# A nanobody against a DUF4351 protein from Nonomuraea

The target, a DUF4351 domain-containing protein or one domain of it: MGMQTYPYQGEYAESLLAEGEARGEAKGLLKILGVRGIAVPDEVRERIMACEDPAVVDGWLDRAFTVDSVEELFA

The starting nanobody: QVQLVESGGGLVQAGGSLRLSCAASGSIDTEHLYGWYRQAPGKQRELVAAILDEKLTYYADSVKGRFTISRDNAKNTVYLQMNSLKPGDTAVYYCNLAERSDGRIYHYWGQGTQVTVSS

Modelled complex:
Amino acid sequence: MGMQTYPYQGEYAESLLAEGEARGEAKGLLKILGVRGIAVPDEVRERIMACEDPAVVDGWLDRAFTVDSVEELFA
Amino acid sequence: QVQLVESGGGLVQAGGSLRLSCAASGSIDTEHLYGWYRQAPGKQRELVAAILDEKLTYYADSVKGRFTISRDNAKNTVYLQMNSLKPGDTAVYYCNLAERSDGRIYHYWGQGTQVTVSS
């Protein structure tokens, strides 16, 4: 069993894991807002789903439990 | 329709621990959010902790690091483990379930359970 090309596979795999984590958190975030009855315009939904940085989405997710509007999510 | 029954409250000395339980019965939609709220005399009800699914959690700053919300799907029960209790945690604690069904938001509340922390 030989070693495969590492640098490209590792960076690509780490990028896919980060993107998958961000997407999963974004879906949870939108579910929270939906169950709380917070209106989410289509452009805001697209912004949230397009973010590939899970740390950023995690910050939004923390606020999603308490905000009264989507504008407060990004403050 | 959903019914929520809280248990586990009581009198405890500062520094002690309690575990609250919220047993849910009935048909629950897939889009739902559990929360623990508390209300002390003369104060507004406040969100203490919330959980979406089994992993996305929220804690109020006043309880971070001391309280843990968790969910047992097999028993359809949500827990609040309360450690390092302080007199300021004295309140009636309420379990809430918010769910979205057919485009409508429904809220269900338990009866509340008293937590009293003595110094």

The site spans two helical stretches of the target, Gly24 to Arg36 and Leu61 to Thr66, plus Gly37 in a loop. It mixes hydrophobic side chains (Ile32, Val35, Leu61, Phe65) with charged ones (Glu25, Lys31, Arg36, Asp62). Numbering runs sequentially along each chain and follows no antibody scheme.

All structures here are computed, and every verdict on binding is a prediction drawn from them, not a measurement. Substitutions are always in the binder and are made on the running best, initially the starting nanobody.

## CDR1 and CDR2 against the helices

Binder Leu33 rests on the target's Arg36 and Phe65, and binder Asp53 forms a salt bridge with its Lys31. What happens to predicted binding with leucine 33 to proline and aspartate 53 to tyrosine?

Predicted binding deteriorates sharply, and no reliable complex emerges. Proline may distort CDR1, while tyrosine gives up a complementary charge.

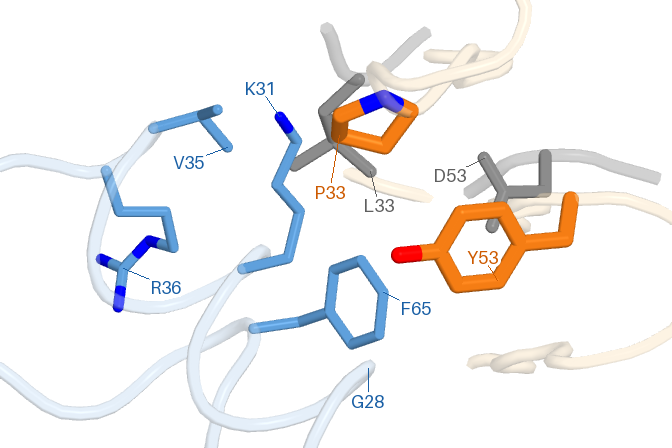
Leucine 33 to proline and aspartate 53 to tyrosine near target Lys31, Arg36 and Phe65, with old side chains gray, new ones orange and target residues blue. Only one of the repeated predictions is pictured each time, with dashes for its possible hydrogen bonds; the text counts only contacts that most of the models share.

Binder Glu99, in CDR3, only grazes target Val35. Which direction does modelled binding move with leucine 33 to isoleucine and glutamate 99 to glutamine?

Upward, by prediction, and this becomes the running best. Ile33 meets the target's Ile32, Val35 and Phe65, while Gln99 stays peripheral. Binder Glu31 now leans on target Lys31 as Asp53 loses its bridge. Better hydrophobic fit is plausible, though neither substitution is tested alone.

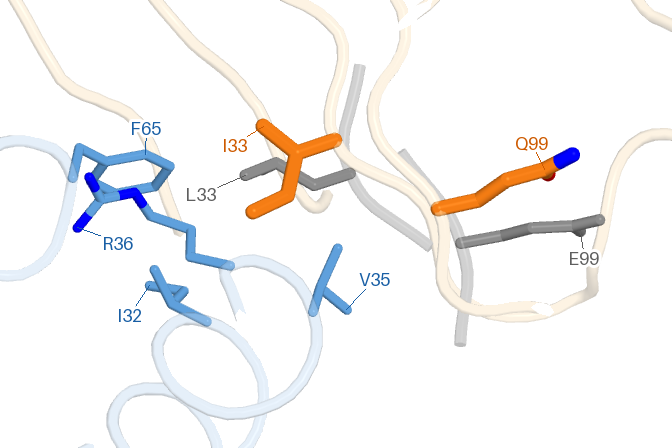
Leucine 33 to isoleucine and glutamate 99 to glutamine, with target Ile32, Val35 and Phe65.

Binder Ala50 touches target Phe65, and binder Leu56 lies on target Gly28 and Leu61. Would one anticipate lower predicted affinity with alanine 50 to threonine and leucine 56 to alanine?

Yes, the variant is predicted to bind less well. Thr50 still meets Phe65, but Ala56 reaches only Leu61. The cost could come from lost coverage or from a hydroxyl beside an aromatic ring.

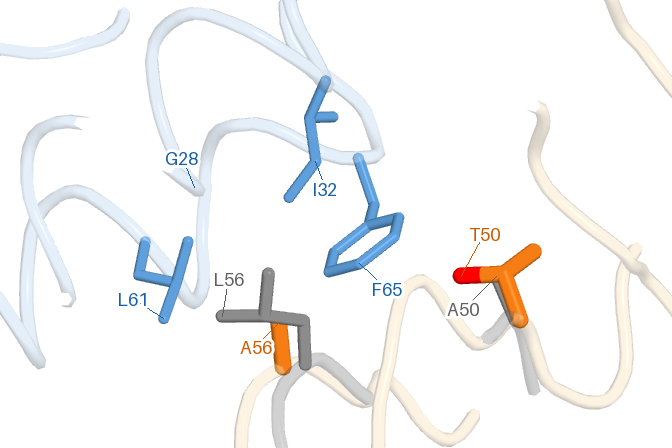
Leucine 56 to alanine and alanine 50 to threonine, with target Gly28, Leu61 and Phe65.

Binder Glu31 forms a salt bridge with target Lys31, and binder Leu52 contacts both that lysine and target Ile32. What follows from glutamate 31 to tyrosine and leucine 52 to isoleucine?

Predicted binding falls steeply, with no dependable pose. A charge pair disappears, and isoleucine's branch near the backbone may fit poorly, but the two effects cannot be separated.

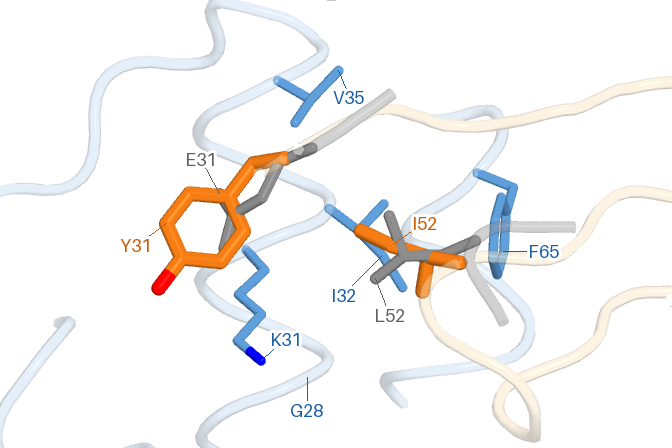
Leucine 52 to isoleucine and glutamate 31 to tyrosine, with target Lys31 and Ile32.

Binder Ile33 sits among the target's Ile32, Val35 and Phe65, while binder Thr57 just brushes Phe65. Which way does computed binding move with isoleucine 33 to valine and threonine 57 to leucine?

Far downward, in the model, which finds no convincing placement. Valine, one carbon shorter, may underfill the hydrophobic patch, although Leu57 could contribute.

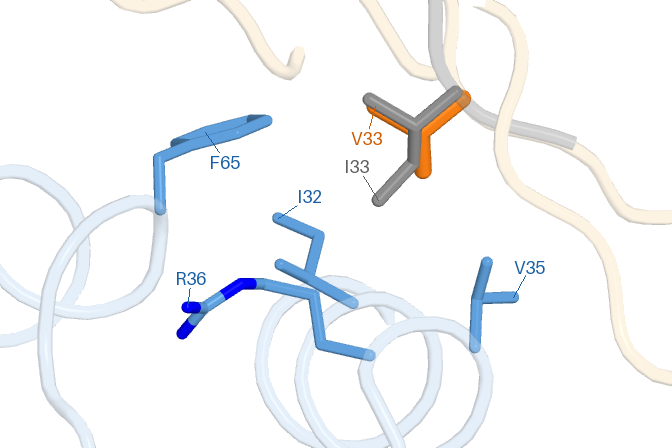
Isoleucine 33 to valine, with target Ile32, Val35 and Phe65.

## The CDR2 face

Binder Tyr58 lies against target Phe65 and Thr66, and Leu56 against target Gly28 and Leu61. Is the variant with leucine 56 to alanine and tyrosine 58 to tryptophan predicted to bind less well than the running best?

No, comparable binding is predicted, and the running best stands. Ala56 again keeps only Leu61, while Trp58 extends to target Asp62. The larger ring may offset the smaller neighbour, or Thr50 may have caused the earlier decline.

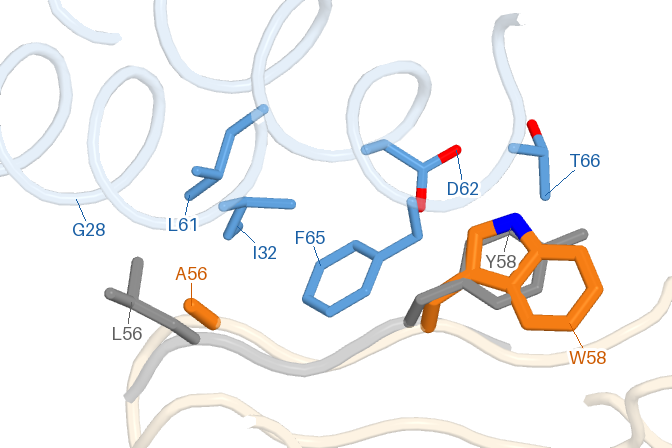
Tyrosine 58 to tryptophan and leucine 56 to alanine, with target Leu61, Asp62, Phe65 and Thr66.

Binder Glu31 still pairs with target Lys31, and Leu56 still covers target Gly28 and Leu61. What happens with glutamate 31 to aspartate and leucine 56 to tyrosine?

Predicted binding improves, and both substitutions carry forward. Asp31 keeps the salt bridge, and binder Asp53 regains its own. Tyr56 spreads over the target's Gly28, Ile32, Leu61 and Phe65 and hydrogen bonds to the Gly24 backbone. Glycine leaves a helix surface open, which probably suits a flat ring, though the shorter acid may help too.

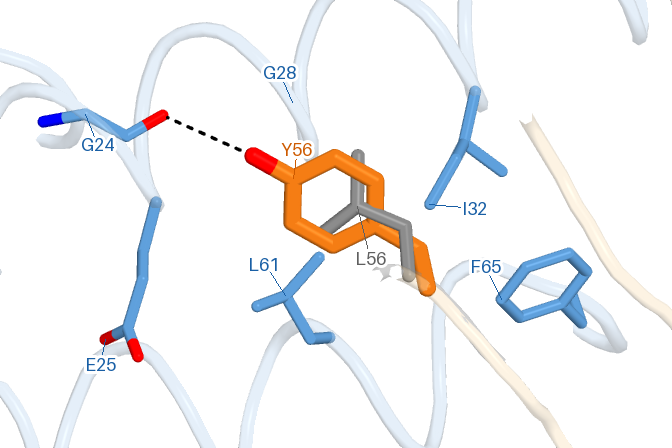
Leucine 56 to tyrosine, with target Gly24, Gly28, Ile32, Leu61 and Phe65.

Binder Leu52 presses on target Lys31 and Ile32, and binder Arg100 hydrogen bonds to the backbone of target Gly34. Where does modelled binding go with leucine 52 to tryptophan and arginine 100 to threonine?

Steeply downward, by prediction, with no trustworthy complex. Tryptophan may crowd the helix, and threonine is probably too short to replace arginine.

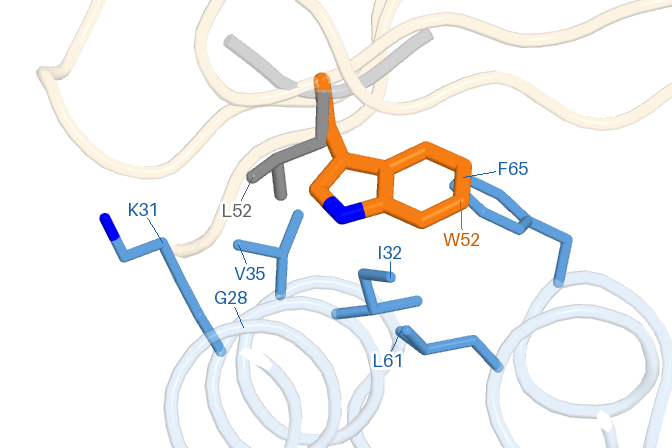
Leucine 52 to tryptophan, laid onto the earlier design's pose, with target Lys31, Ile32 and Phe65.

Binder Tyr56 spans both target helices, and Tyr58 covers target Phe65 and Thr66. Would one anticipate lower predicted affinity with tyrosine 56 to leucine and tyrosine 58 to asparagine?

Yes, the predicted affinity is much lower. Leu56 retains only target Gly28 and Leu61. Asn58 keeps Phe65 and hydrogen bonds to the target's Asp62 backbone, but leaves Thr66, and binder Asp53 loses its bridge. One new hydrogen bond apparently cannot replace two aromatic surfaces.

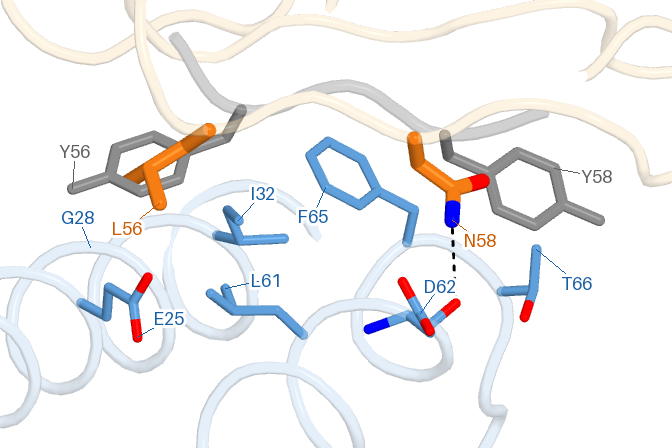
Tyrosine 56 to leucine and tyrosine 58 to asparagine, with target Gly28, Leu61, Asp62, Phe65 and Thr66.

## Around the target's Ile32 and Phe65

Binder Ile33 now touches the target's Ile32, Val35, Arg36 and Phe65, and Leu52 its Lys31 and Ile32. What happens with isoleucine 33 to tyrosine and leucine 52 to valine?

Predicted binding deteriorates. Tyr33 loses Arg36, Val52 adds target Gly28, and binder Asp31 parts from Lys31. The bulky ring may push CDR1 out of position.

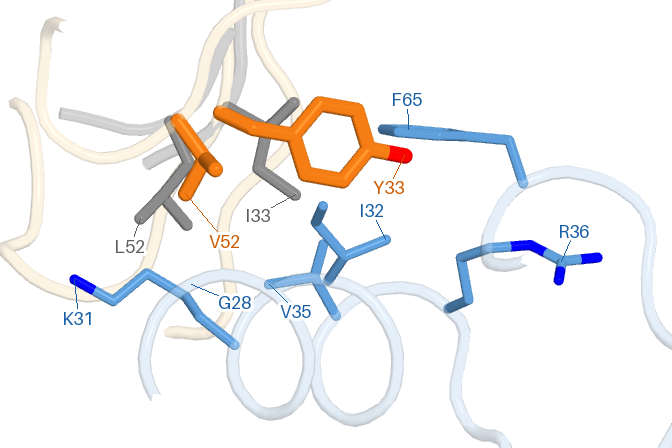
Isoleucine 33 to tyrosine and leucine 52 to valine, with the old binder laid onto the new pose near target Lys31, Ile32 and Phe65.

Binder Ile33 occupies that same patch, and Arg100 holds the target's Gly34 backbone. Which direction does predicted binding move with isoleucine 33 to phenylalanine and arginine 100 to tyrosine?

Far downward, in the model, and no pose is credible. A ring may again be too large at 33, while losing arginine's hydrogen bond could add to the damage.

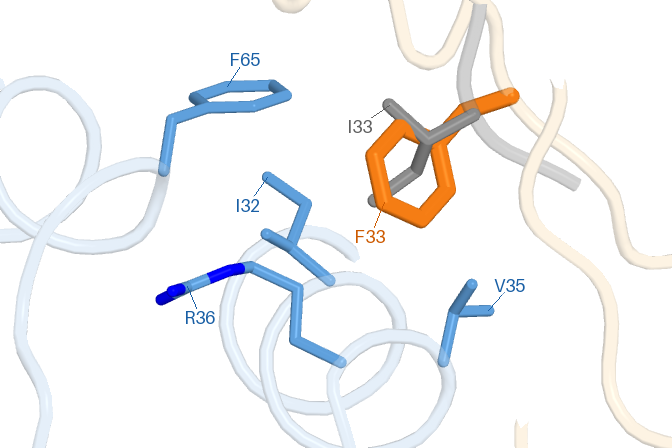
Isoleucine 33 to phenylalanine, laid onto the earlier design's pose, with target Ile32, Val35 and Phe65.

Binder Leu52 contacts target Lys31 and Ile32, and binder Ile105 rests on target Arg36 and Gly37. Is the variant with leucine 52 to threonine and isoleucine 105 to alanine predicted to bind less well than the running best?

No, it is predicted to bind better, and it becomes the running best. Thr52 touches target Ile32 and Phe65, while Ala105 only skims the target. New contacts join binder Leu47 to Phe65, Tyr58 to Asp62 and Arg100 to Gly34. Together, the smaller side chains may let the binder settle closer.

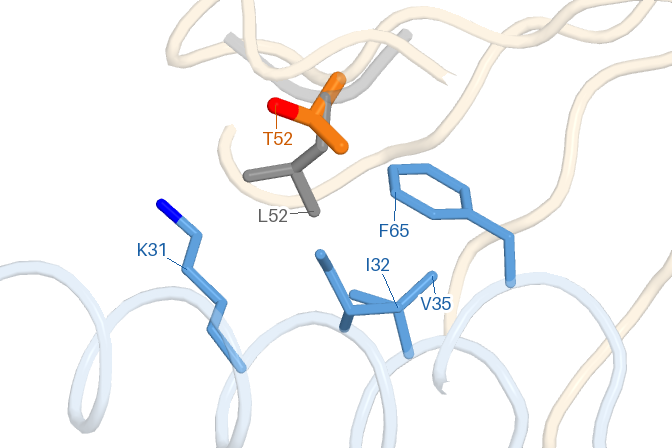
Leucine 52 to threonine, with target Lys31, Ile32 and Phe65.

Binder Ile33 reaches target Phe65 and the patch beside it, whereas Thr57 hardly meets Phe65. What happens with isoleucine 33 to valine and threonine 57 to alanine?

Predicted binding drops sharply and the pose shifts. Val33 keeps only target Ile32 and Val35, Ala57 makes no lasting contact, and binder Asp61 comes unfavorably near target Asp62. Valine again looks too short, though position 57 changes both times.

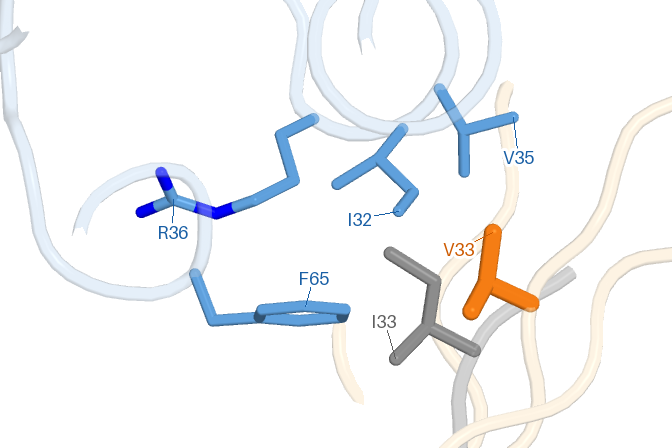
Isoleucine 33 to valine, with target Ile32, Val35, Arg36 and Phe65.

Starting from those same contacts, which way does computed binding move with isoleucine 33 to leucine and threonine 57 to isoleucine?

Nowhere; the prediction stays flat and the running best is kept. Leu33 loses target Ile32 but holds Val35, Arg36 and Phe65, and Ile57 remains marginal. Binder His107 gains a hydrogen bond to the Arg36 backbone. An aliphatic side chain of this size seems sufficient at 33.

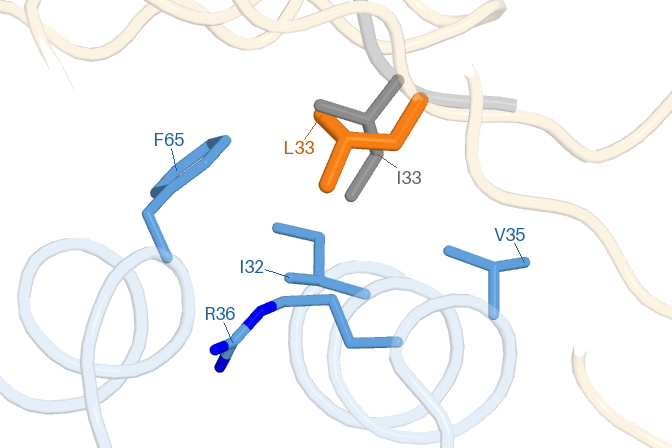
Isoleucine 33 to leucine, with target Ile32, Val35, Arg36 and Phe65.

## The polar rim and its neighbours

Binder Asp31 pairs with target Lys31, and Ala105 lightly touches target Val35, Arg36 and Gly37. Would one anticipate lower predicted affinity with aspartate 31 to tyrosine and alanine 105 to proline?

No, comparable binding is predicted, so neither is kept. Tyr31 lies against Lys31, and Pro105 against Arg36 and Gly37, but binder Asp31's and Asp53's salt bridges vanish. Packing may compensate. This tolerance casts suspicion on Ile52 in the earlier Tyr31 variant, although the background differs.

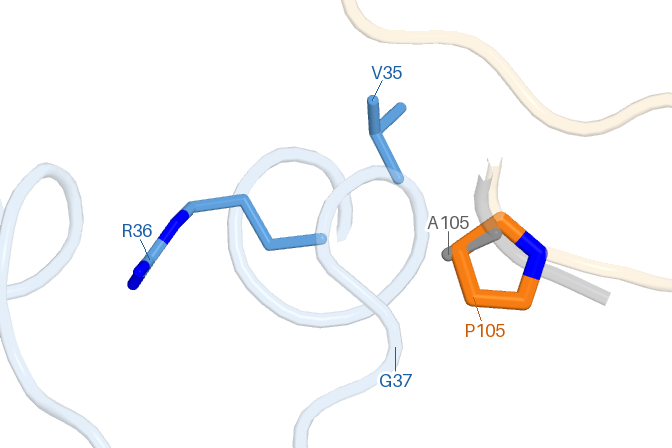
Alanine 105 to proline, with target Val35, Arg36 and Gly37.

Binder Ile33 fills the hydrophobic patch, and Asp53 bridges to target Lys31. What happens with isoleucine 33 to glutamine and aspartate 53 to serine?

Predicted binding deteriorates greatly. Gln33 loses target Arg36 and Phe65, and Ser53 has no stable partner. A polar amide probably suits the patch poorly, and the lost charge may compound this.

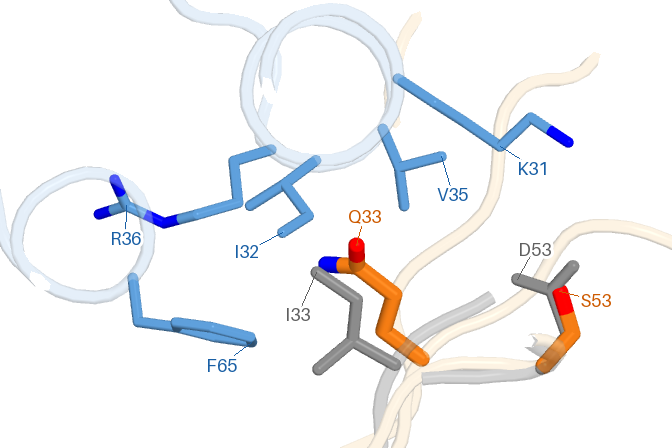
Isoleucine 33 to glutamine and aspartate 53 to serine, with target Lys31, Ile32, Val35 and Phe65.

With binder Ile33 in that patch and Ala105 skimming target Val35 to Gly37, which direction does modelled binding move with isoleucine 33 to proline and alanine 105 to leucine?

Sharply downward, by prediction, without a believable complex. Proline at 33 is the likelier cause, since earlier designs accommodate the leucine-sized Ile105.

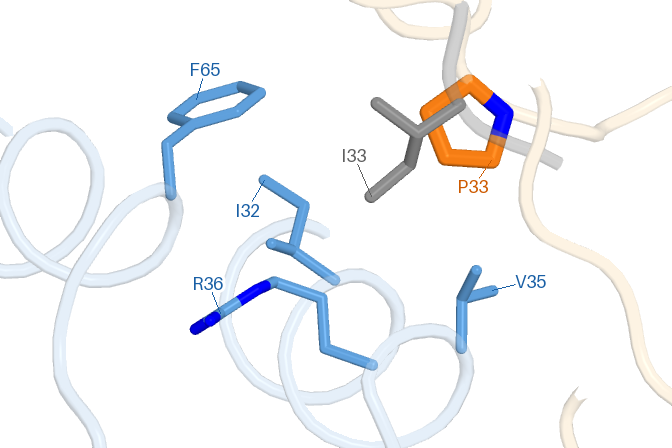
Isoleucine 33 to proline, laid onto the earlier design's pose, with target Ile32, Val35 and Phe65.

Binder Tyr56 now lies on target Gly28 and Leu61, and Tyr58 on target Asp62, Phe65 and Thr66. Is the variant with tyrosine 56 to arginine and tyrosine 58 to arginine predicted to bind less well than the running best?

Yes, its predicted affinity is lower. Arg56 forms a salt bridge with target Glu25 and Arg58 with Asp62, but binder Ile33 and Leu47 lose Phe65. Exposed charge pairs probably do not repay the lost hydrophobic packing.

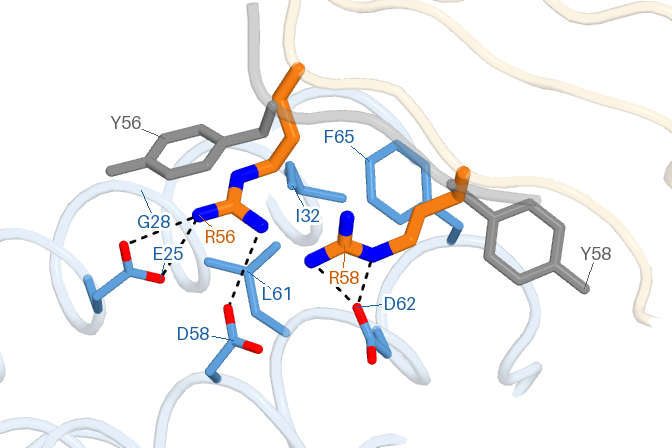
Tyrosine 56 to arginine and tyrosine 58 to arginine, with target Glu25, Leu61, Asp62 and Phe65.

## What this target wants from a binder

The best design overall carries Asp31, Ile33, Thr52, Tyr56, Gln99 and Ala105. It is predicted to bind far better than the start, with moderate confidence in the modelled interface.

Its sequence: QVQLVESGGGLVQAGGSLRLSCAASGSIDTDHIYGWYRQAPGKQRELVAAITDEKYTYYADSVKGRFTISRDNAKNTVYLQMNSLKPGDTAVYYCNLAQRSDGRAYHYWGQGTQVTVSS

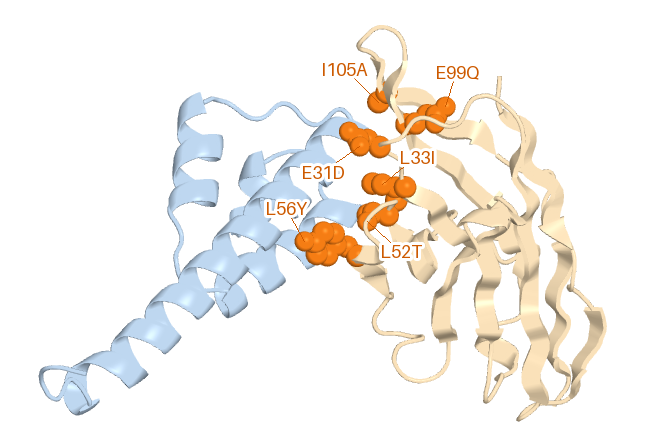
The whole final complex, target pale blue and binder pale orange, with side chains that differ from the start as orange spheres.

The predictions favor a close hydrophobic fit around the target's Ile32, Val35 and Phe65. Binder position 33 does best with isoleucine or leucine, supported by Leu47, Ala50 and a compact Thr52. Aromatic side chains suit binder positions 56 and 58, with tyrosine at 56 covering target Gly28 and Leu61, and tyrosine or tryptophan at 58 covering Asp62, Phe65 and Thr66.

At the rim, binder Asp31, Asp53 and Glu54 pair with target Lys31, though not every bridge appears essential. Binder Arg100 holds the target's Gly34 backbone and is worth keeping, while position 105 can be small.

The predictions disfavor proline, valine, glutamine or aromatics at binder position 33, isoleucine or tryptophan at 52, and giving up both rings at 56 and 58. Because every variant changes two residues, these preferences remain inferences from pairs of substitutions.